Designing a minibinder against a bacterial Mutator family transposase

Target sequence: MDEAKAWQARPLEALYPIVYQDCTHVKTRDSGAVRAKAVYLALGINMAGEKEILGLWIAQTEGAKFWLQVVTELKNRGVVDIFIACVDGLKGFPKAIEAVYPQTAVQLCGVHMVRHSLNCVSWKMRKAVAADLKTVYSAATADEAVLRLEEFADQWGQDYPTIVKSWRSNWPRIVPFFEYPP

Starting binder, 74 residues: QSFRELLLKNPELRKRFRKVMRNLLFSKSREERREAYRDFVRFAREISGLTGGKDFDEEFIRIFREMVKAFYGQ

Here is the predicted structure of the unmutated complex.
């Protein structure tokens, strides 16, 4: 585990256009027993436009103290500025960012569009729905994205009409990505 | 001098870049989006002049695409 500790303590880039958090669950063997544990991630987009996992933490508590520790670790690892910190539902993260990076624009995103969409989807269908939503936001052009959204609506719209409605109503926030010259 | 290095040395440019990115990501109307795009073009032209780099528009678009993916997806 020394390699994992070195990775977790590695120097980071000085500038991150965006940082956000995520949570995932993994099963681990703990003295022969299998347990599900919550793993918290800090993620960033660097100045090369690359997605990075900035760190992983297994935490028993996820309040303000935990997030202050996380954000302070980022500073100690060389992060000078975070331009936008995207937050979703965790009370401690905005305060931690303000304490360490007072210049950072903290944005209440309201919703990760995919995560919010999947909240009403049965666990059996989530992977299929998520994969089809990915074809929409990963499209190369606005015309392709519209095609993929209509295909999604044809496949899932009867079962999940609120997803289709949400993506259509939020479409203006997505379109700027496709309007830039190649 | 790279765009990253320019930003590191210039707090005022970081403030402007932050505003450009925030407005692009979180515009809520067609009018706001048009205004945000005009600000982006103006900023990109200034940065291209300061860096001498013809690839800034592509670099910025790549960063922006990844930010949109992070905002809406996994």
């Amino acid at each position: 585990m020394d390699e994992a500790k070195a990775w977790q303590a590695r120097p980071l880039e000085a500038l991150y256009p965006i940082v956000y958090q995520d949570c995932t669950h993994v099963k681990t063997r703990d003295s022969g027993a299998v347990r599900a544990k919550a793993v918290y991630l800090a993620l960033g987009i660097n100045m090369a436009g690359e997605k990075e996992i900035l760190g992983l933490w297994i935490a028993q508590t996820e309040g303000a103290k935990f997030w202050l520790q996380v954000v302070t670790e980022l500073k100690n690892r060389g992060v000078v500025d975070i331009f936008i910190a995207c937050v979703d539902g965790l009370k401690g993260f905005p305060k931690a960012i303000e304490a360490v990076y007072p210049q950072t624009a903290v944005q209440l995103c309201g919703v990760h569009m995919v995560r919010h969409s999947l909240n009403c989807v049965s666990w059996k269908m989530r992977k299929a729905v998520a994969a089809d939503l990915k074809t929409v936001y990963s499209a190369a052009t606005a015309d392709e994205a519209v095609l993929r959204l209509e295909e999604f609506a044809d496949q899932w719209g009867q079962d999940y009409p609120t997803i289709v409605k949400s993506w259509r109503s939020n479409w203006p926030r997505i379109v700027p990505f496709f309007e830039y010259p190649p | 001098q790279s765009f990253r290095e320019l930003l590191l040395k210039n707090p005022e440019l970081r403030k402007r870049f932050r505003k450009v990115m925030r407005n692009l990501l979180f515009s809520k109307s067609r009018e706001e989006r048009r205004e945000a795009y005009r600000d982006f073009v103006r900023f990109a032209r200034e940065i291209s002049g300061l860096t001498g780099g013809k690839d800034f528009d592509e670099e910025f678009i790549r960063i922006f695409r990844e930010m949109v993916k992070a905002f809406y997806g996994q």

The site has several neighbouring patches. Binder helices 1 and 2 meet target loops carrying greasy Leu15, Met47 and Phe83 and acidic Glu13 and Asp81. Helix 4 lies over the target's strand residues Ile18, Tyr20 and Ile45 and, with helix 3, reaches its Pro176, Phe177 and Tyr180.

All structures and binding effects described here come from prediction, not measurement. Each step applies swaps to the template, the best binder so far, and is judged against it.

Step 1. Is the Arg22Asp, Ala70Trp variant worth pursuing for binding? Prediction: no, it binds much worse. No reliable pose emerges. In the template, Arg22 of helix 2 only grazes target Ile84, Ala105 and Gln107, while Ala70 of helix 4 rests against target Tyr20. Tryptophan may be too bulky there, though the new acid could also contribute.

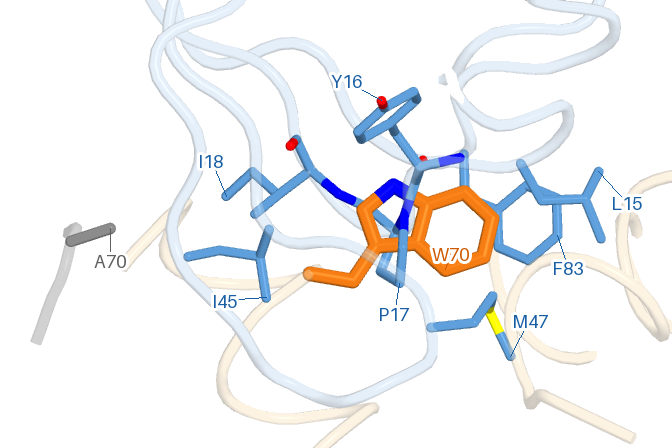
Ala70Trp laid onto the template's pose near target Ile18, Ile45 and Met47, with the old side chain gray, the new one orange and target residues blue. The close-ups each come from a single predicted structure, whose polar contacts are dashed; a bond that most other predictions lack is treated as absent in the text.

Step 2. Are Leu7Arg, Arg18Glu and Ile61Thr deleterious to binding? Prediction: yes, severely. The complex cannot be placed with confidence. The swaps put a charge into Leu7's greasy contact with target Leu15, Met47 and Phe83, reverse Arg18's charge at its salt bridge with target Asp81, and shrink Ile61 against target Tyr180. Any could be costly.

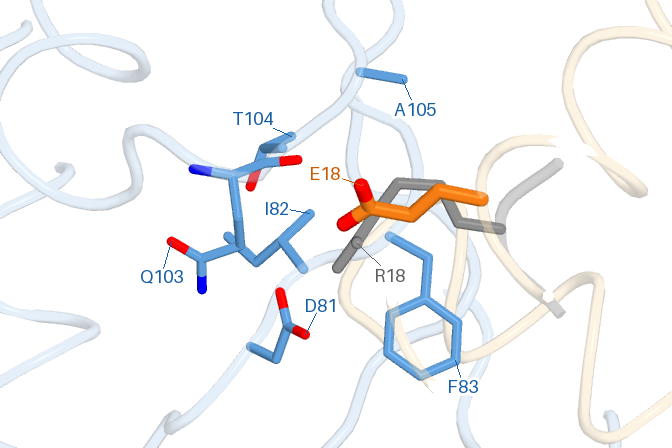
Arg18Glu laid onto the template's pose beside target Asp81, Phe83 and Gln103.

Step 3. Should the Arg33Glu, Glu59Phe, Glu66Ile variant keep, gain or lose binding? Prediction: it is likely to lose a great deal. Its pose is uncertain. Arg33 of helix 3 pairs with target Glu179 and hydrogen-bonds to the target's Pro172 backbone, roles that glutamate is ill suited to fill. In helix 4, Glu59 skims target Met47 and Glu66 leans on target Ile45; their share of the loss is unknown.

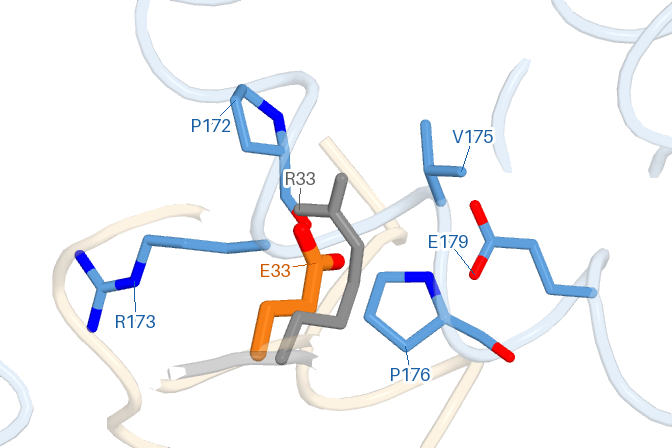
Arg33Glu laid onto the template's pose near target Pro172, Pro176 and Glu179.

Step 4. What is the binding outcome of Phe26Gln with Arg33Trp? Prediction: greatly impaired binding. No dependable arrangement is found. Loop residue Phe26 covers target Ile84 and Gln107, and glutamine offers less nonpolar surface. Tryptophan at 33 has no charge to pair with target Glu179. Both changes plausibly matter.

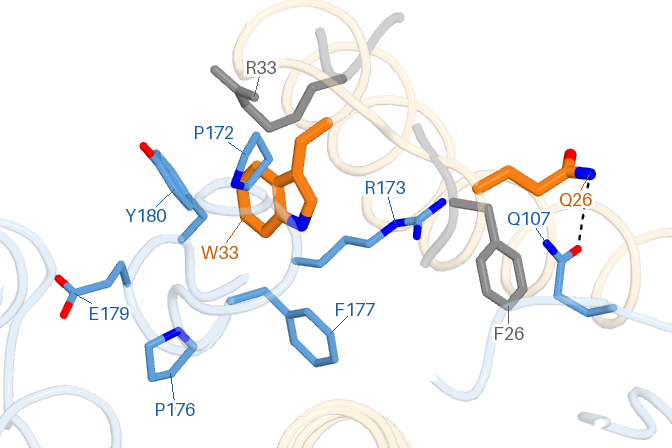
Arg33Trp and Phe26Gln with target Gln107, Pro176, Glu179 and Tyr180.

Step 5. Do Leu7Val, Met21Ile and Ile61Phe favour or disfavour binding? Prediction: they disfavour it. The placement is again doubtful. All stay hydrophobic, so shape may be the issue: shorter valine in helix 1 might not reach target Leu15, Met47 and Phe83, isoleucine is stiffer than methionine against target Phe83, and phenylalanine adds bulk beside target Tyr180.

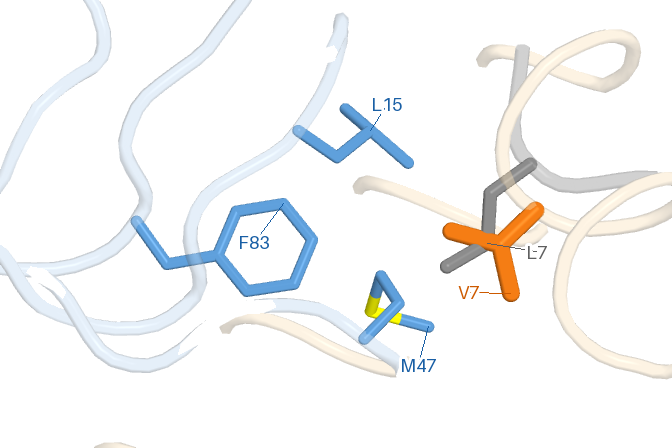
Leu7Val beside target Leu15, Met47 and Phe83.

Step 6. Is the Leu25Ile, Lys69Tyr variant worth pursuing? Prediction: no, it binds worse. Either residue at 25 just brushes target Ile84, and neither at 69 makes lasting contact. Binder Phe71 gains contact with target Ile18, Ile84 and Gln107, while binder Arg18 leaves target Ala105. These changes do not clearly explain the decline.

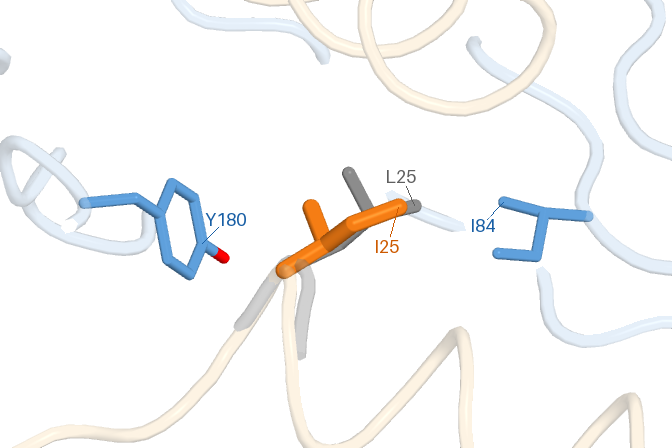
Leu25Ile near target Ile84 and Tyr180, with the old binder laid onto the new pose.

Step 7. Are Arg14Gln and Tyr37Phe deleterious to binding? Prediction: yes, strongly. The model settles on no trustworthy pose. Arg14 of helix 2 lies against target Phe83 and forms a salt bridge with target Asp81, which neutral glutamine cannot do. Phenylalanine keeps the ring that Tyr37 sets against target Tyr180 and Pro181, making the lost charge the likelier cause.

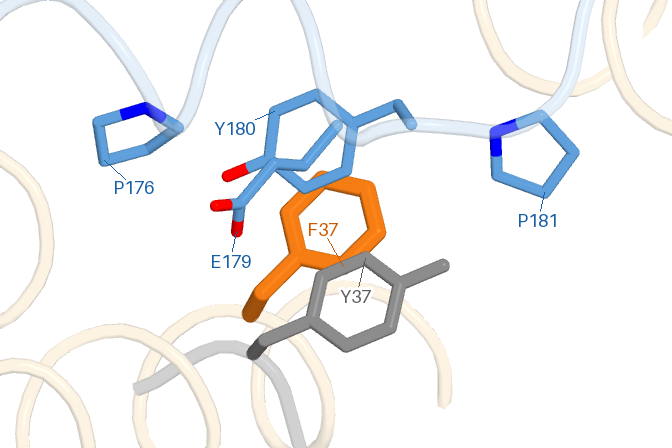
Tyr37Phe laid onto the template's pose near target Tyr180 and Pro181.

Step 8. Should Arg18Glu with Met67Leu keep, gain or lose binding? Prediction: a large loss is likely. The binder's position is unresolved. Besides pairing with target Asp81, Arg18 donates hydrogen bonds to the target backbone at Phe83 and Gln103. Glutamate cannot replace these and would probably repel the aspartate. Met67Leu, facing target Ile18, is chemically milder but is not tested alone.

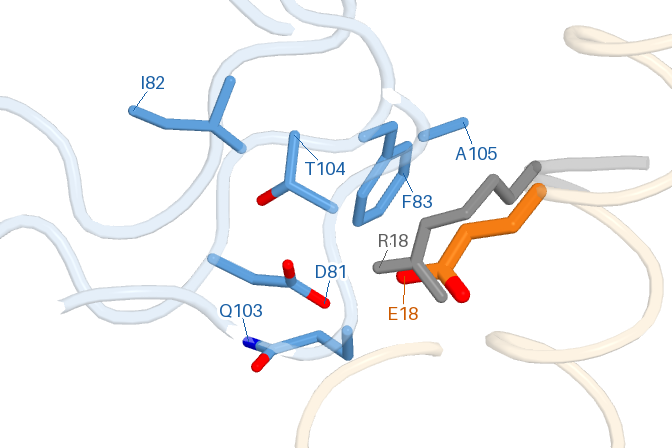
Arg18Glu laid onto the template's pose among target Asp81, Phe83, Gln103 and Ala105.

Step 9. What is the binding outcome of Arg4Lys with Met21Leu? Prediction: improved binding. Lysine in helix 1 preserves the salt bridge to target Glu13 and the contact with target Met47. In helix 2, Leu21 meets target Pro17 where methionine met target Phe83. Binder Phe71 gains target Ile18, and binder Arg33 takes up target Tyr180 as binder Phe40 and Ile61 release it. Better nonpolar fit may be responsible. Both swaps enter the template.

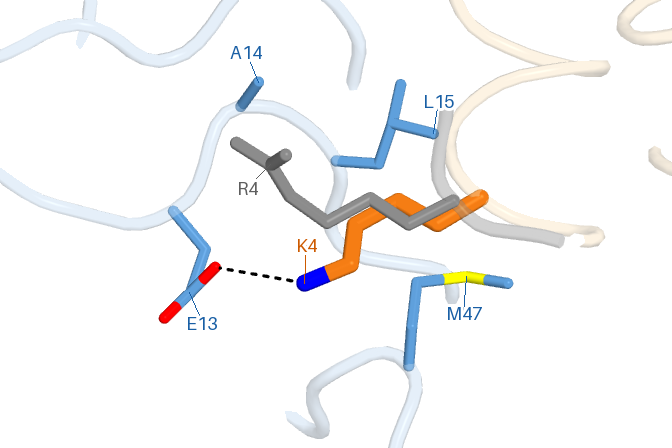
Arg4Lys beside target Glu13, Leu15 and Met47.

Step 10. Do Phe3Ile, Arg14Asn and Phe26Thr favour or disfavour binding? Prediction: they disfavour it heavily. No convincing complex forms. The variant removes rings from contacts with target Met47 and Ile84, along with a positive charge facing target Asp81, so the blame cannot be divided.

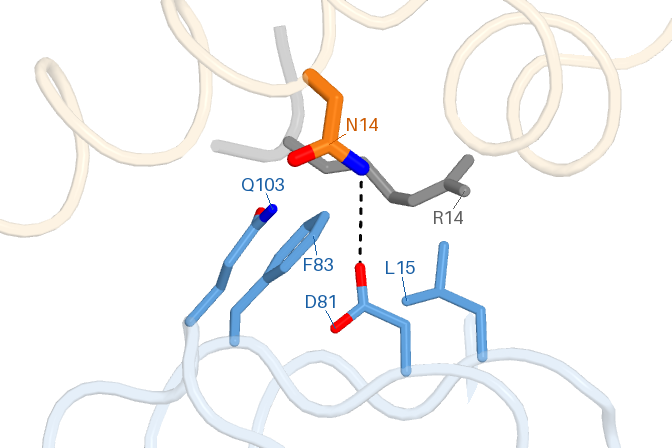
Arg14Asn near target Asp81, Phe83 and Gln103.

Step 11. Is the Arg14Asn, Tyr72Phe variant worth pursuing? Prediction: no, it binds far worse. Its pose remains undetermined. Tyr72, at the end of helix 4, touches target Ile174 and loses only a hydroxyl. Suspicion falls more naturally on giving up Arg14's salt bridge to target Asp81.

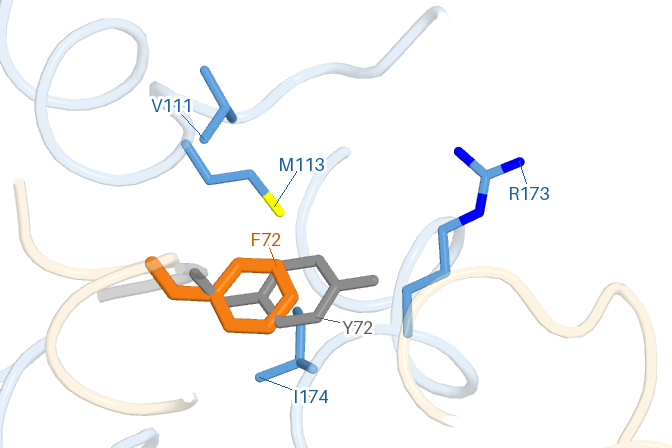
Tyr72Phe near target Val111, Met113 and Ile174.

Step 12. Are Arg14Asn, Arg33Val and Phe71Leu deleterious to binding? Prediction: yes, markedly. The binder shifts. Asn14 retains target Phe83 but offers target Asp81 only a hydrogen bond. Val33 abandons arginine's contacts with target Pro172, Phe177 and Tyr180, and binder Arg18 loses its bond to the target's Phe83 backbone. Leu71 keeps phenylalanine's partners, target Ile18, Cys86 and Cys109, so the arginine swaps look more responsible.

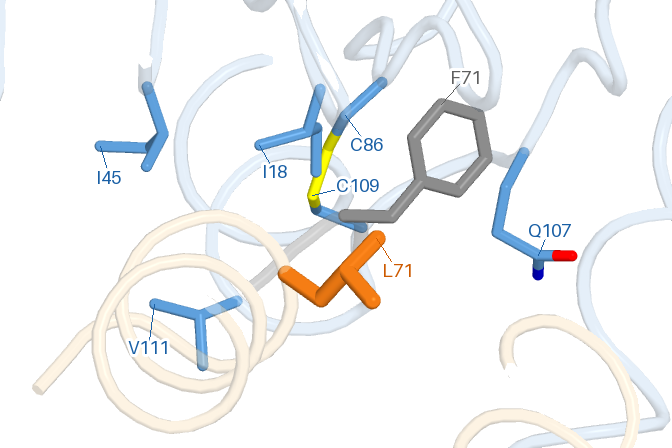
Phe71Leu among target Ile18, Cys86, Gln107 and Cys109.

Step 13. Should Phe26Gln with Ser27Tyr keep, gain or lose binding? Prediction: it is likely to lose binding. Gln26 leaves target Ile84 and hardly reaches target Gln107. Next in the loop, Tyr27 trades serine's faint contact with target Arg173 for equally faint ones around target Pro176. Binder Leu25 closes on target Ile84, apparently without making up for the missing ring.

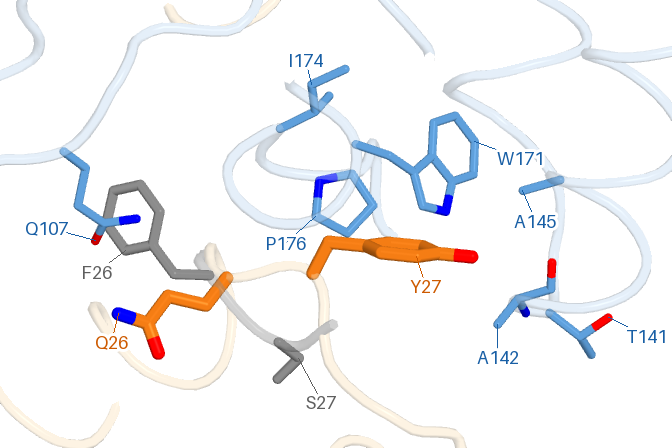
Ser27Tyr and Phe26Gln with target Gln107, Ile174 and Pro176, the old binder laid onto the new pose.

Step 14. What is the binding outcome of Lys4Arg with Ala44Leu? Prediction: impaired binding. Arginine engages target Glu13 and Met47 just as lysine does, and position 44 in helix 3 has no persistent target contact either way. The contacts leave this result unexplained.

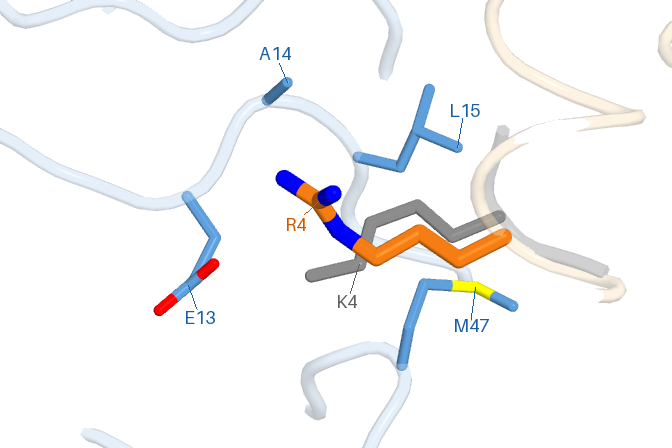
Lys4Arg beside target Glu13 and Met47, with the old binder laid onto the new pose.

Step 15. Do Arg18Glu and Leu21Phe favour or disfavour binding? Prediction: they disfavour it sharply. The pose cannot be trusted. Phenylalanine may crowd target Pro17, but this large loss recurs with every Arg18Glu variant, which points to the charge reversal beside target Asp81.

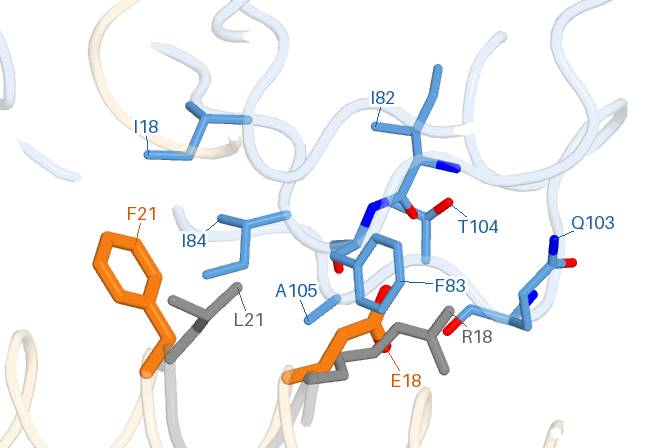
Arg18Glu and Leu21Phe laid onto the template's pose near target Phe83, Ile84 and Gln103.

Step 16. Is the Ser27Pro, Tyr72Trp variant worth pursuing? Prediction: yes, it binds better. Pro27 sits against target Pro176 and may stiffen the binder's loop. Trp72 keeps tyrosine's contact with target Ile174 and extends to target Tyr137, Trp167 and Phe178, an aromatic patch that should suit a broad ring. Binder Arg33 also regains its salt bridge with target Glu179. Both swaps are carried forward.

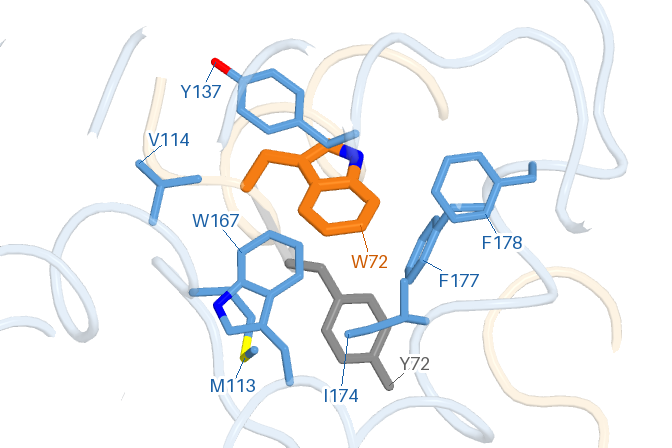
Tyr72Trp among target Tyr137, Trp167, Ile174 and Phe178.

Step 17. Are Met67Ala, Ala70Val and Phe71Val deleterious to binding? Prediction: no, they are advantageous. Ala67 keeps target Ile18 but releases target Cys86. Val70 adds target Ile45 to its contact with target Tyr20. Val71 gives up phenylalanine's packing around target Met113, Ile174 and Phe177, and backbone bonding at this end of the binder moves from target His112 and Met113 to Val111. Redistributing bulk may seat helix 4 better. All three join the template.

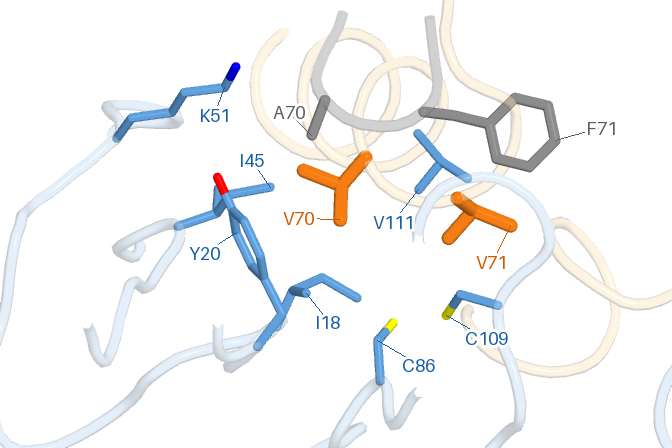
Phe71Val and Ala70Val near target Tyr20, Ile45 and Val111, with the old binder laid onto the new pose.

Step 18. Should Lys15Glu, Lys28Arg and Trp72Arg keep, gain or lose binding? Prediction: the variant is likely to keep it about level. Neither lysine has a stable target contact. Glu15 brings a like charge near target Asp81, and Arg72 leaves target Phe177, merely grazing target Val111. Loop residue Arg28 picks up that phenylalanine, so gains and losses may cancel. The template stands.

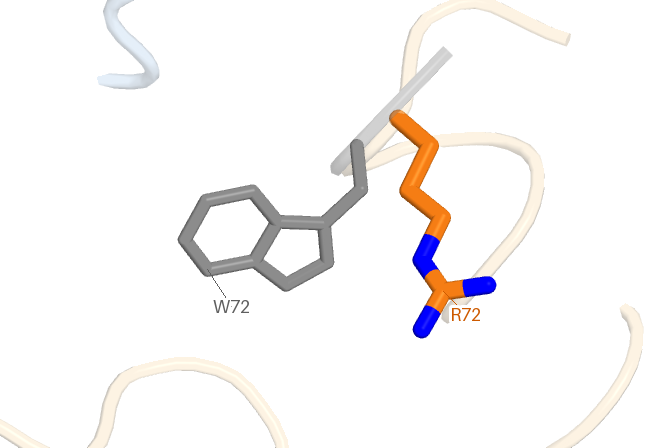
Trp72Arg, with the old binder laid onto the new pose and no target residue close enough to draw.

The best design overall comes from step 17 and carries Arg4Lys, Met21Leu, Ser27Pro, Met67Ala, Ala70Val, Phe71Val and Tyr72Trp. It is predicted to bind far better than the start, with a confidently modelled interface.

Final binder: QSFKELLLKNPELRKRFRKVLRNLLFPKSREERREAYRDFVRFAREISGLTGGKDFDEEFIRIFREAVKVVWGQ

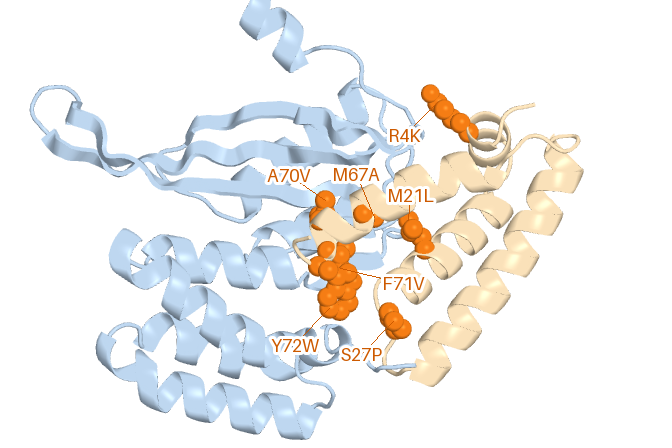
The whole final complex, with the target pale blue, the binder pale orange and side chains that differ from the start as orange spheres.

What does this target want from a binder? The predictions most consistently favour arginines at binder positions 14 and 18, facing target Asp81 and Phe83. They also favour keeping Phe26 over target Ile84 and Gln107, and a positive residue at 4 for target Glu13. Nonpolar Phe3, Leu7, Leu8, Phe17, Leu21 and Ile63 cover target Leu15, Pro17, Met47 and Phe83. Along helix 4, compact residues at 67, 70 and 71 are favoured as a set near target Ile18, Tyr20, Ile45 and Val111. Pro27 and Trp72 help as a pair, though tryptophan may be replaceable.

The predictions argue against an acid at 18, a neutral amide at 14, a polar residue at 26 and, more tentatively, tryptophan at 70. Replacing Arg33 also fares poorly, although it is not among the final design's steady contacts. Every step combines swaps, so each preference for a single position remains an inference.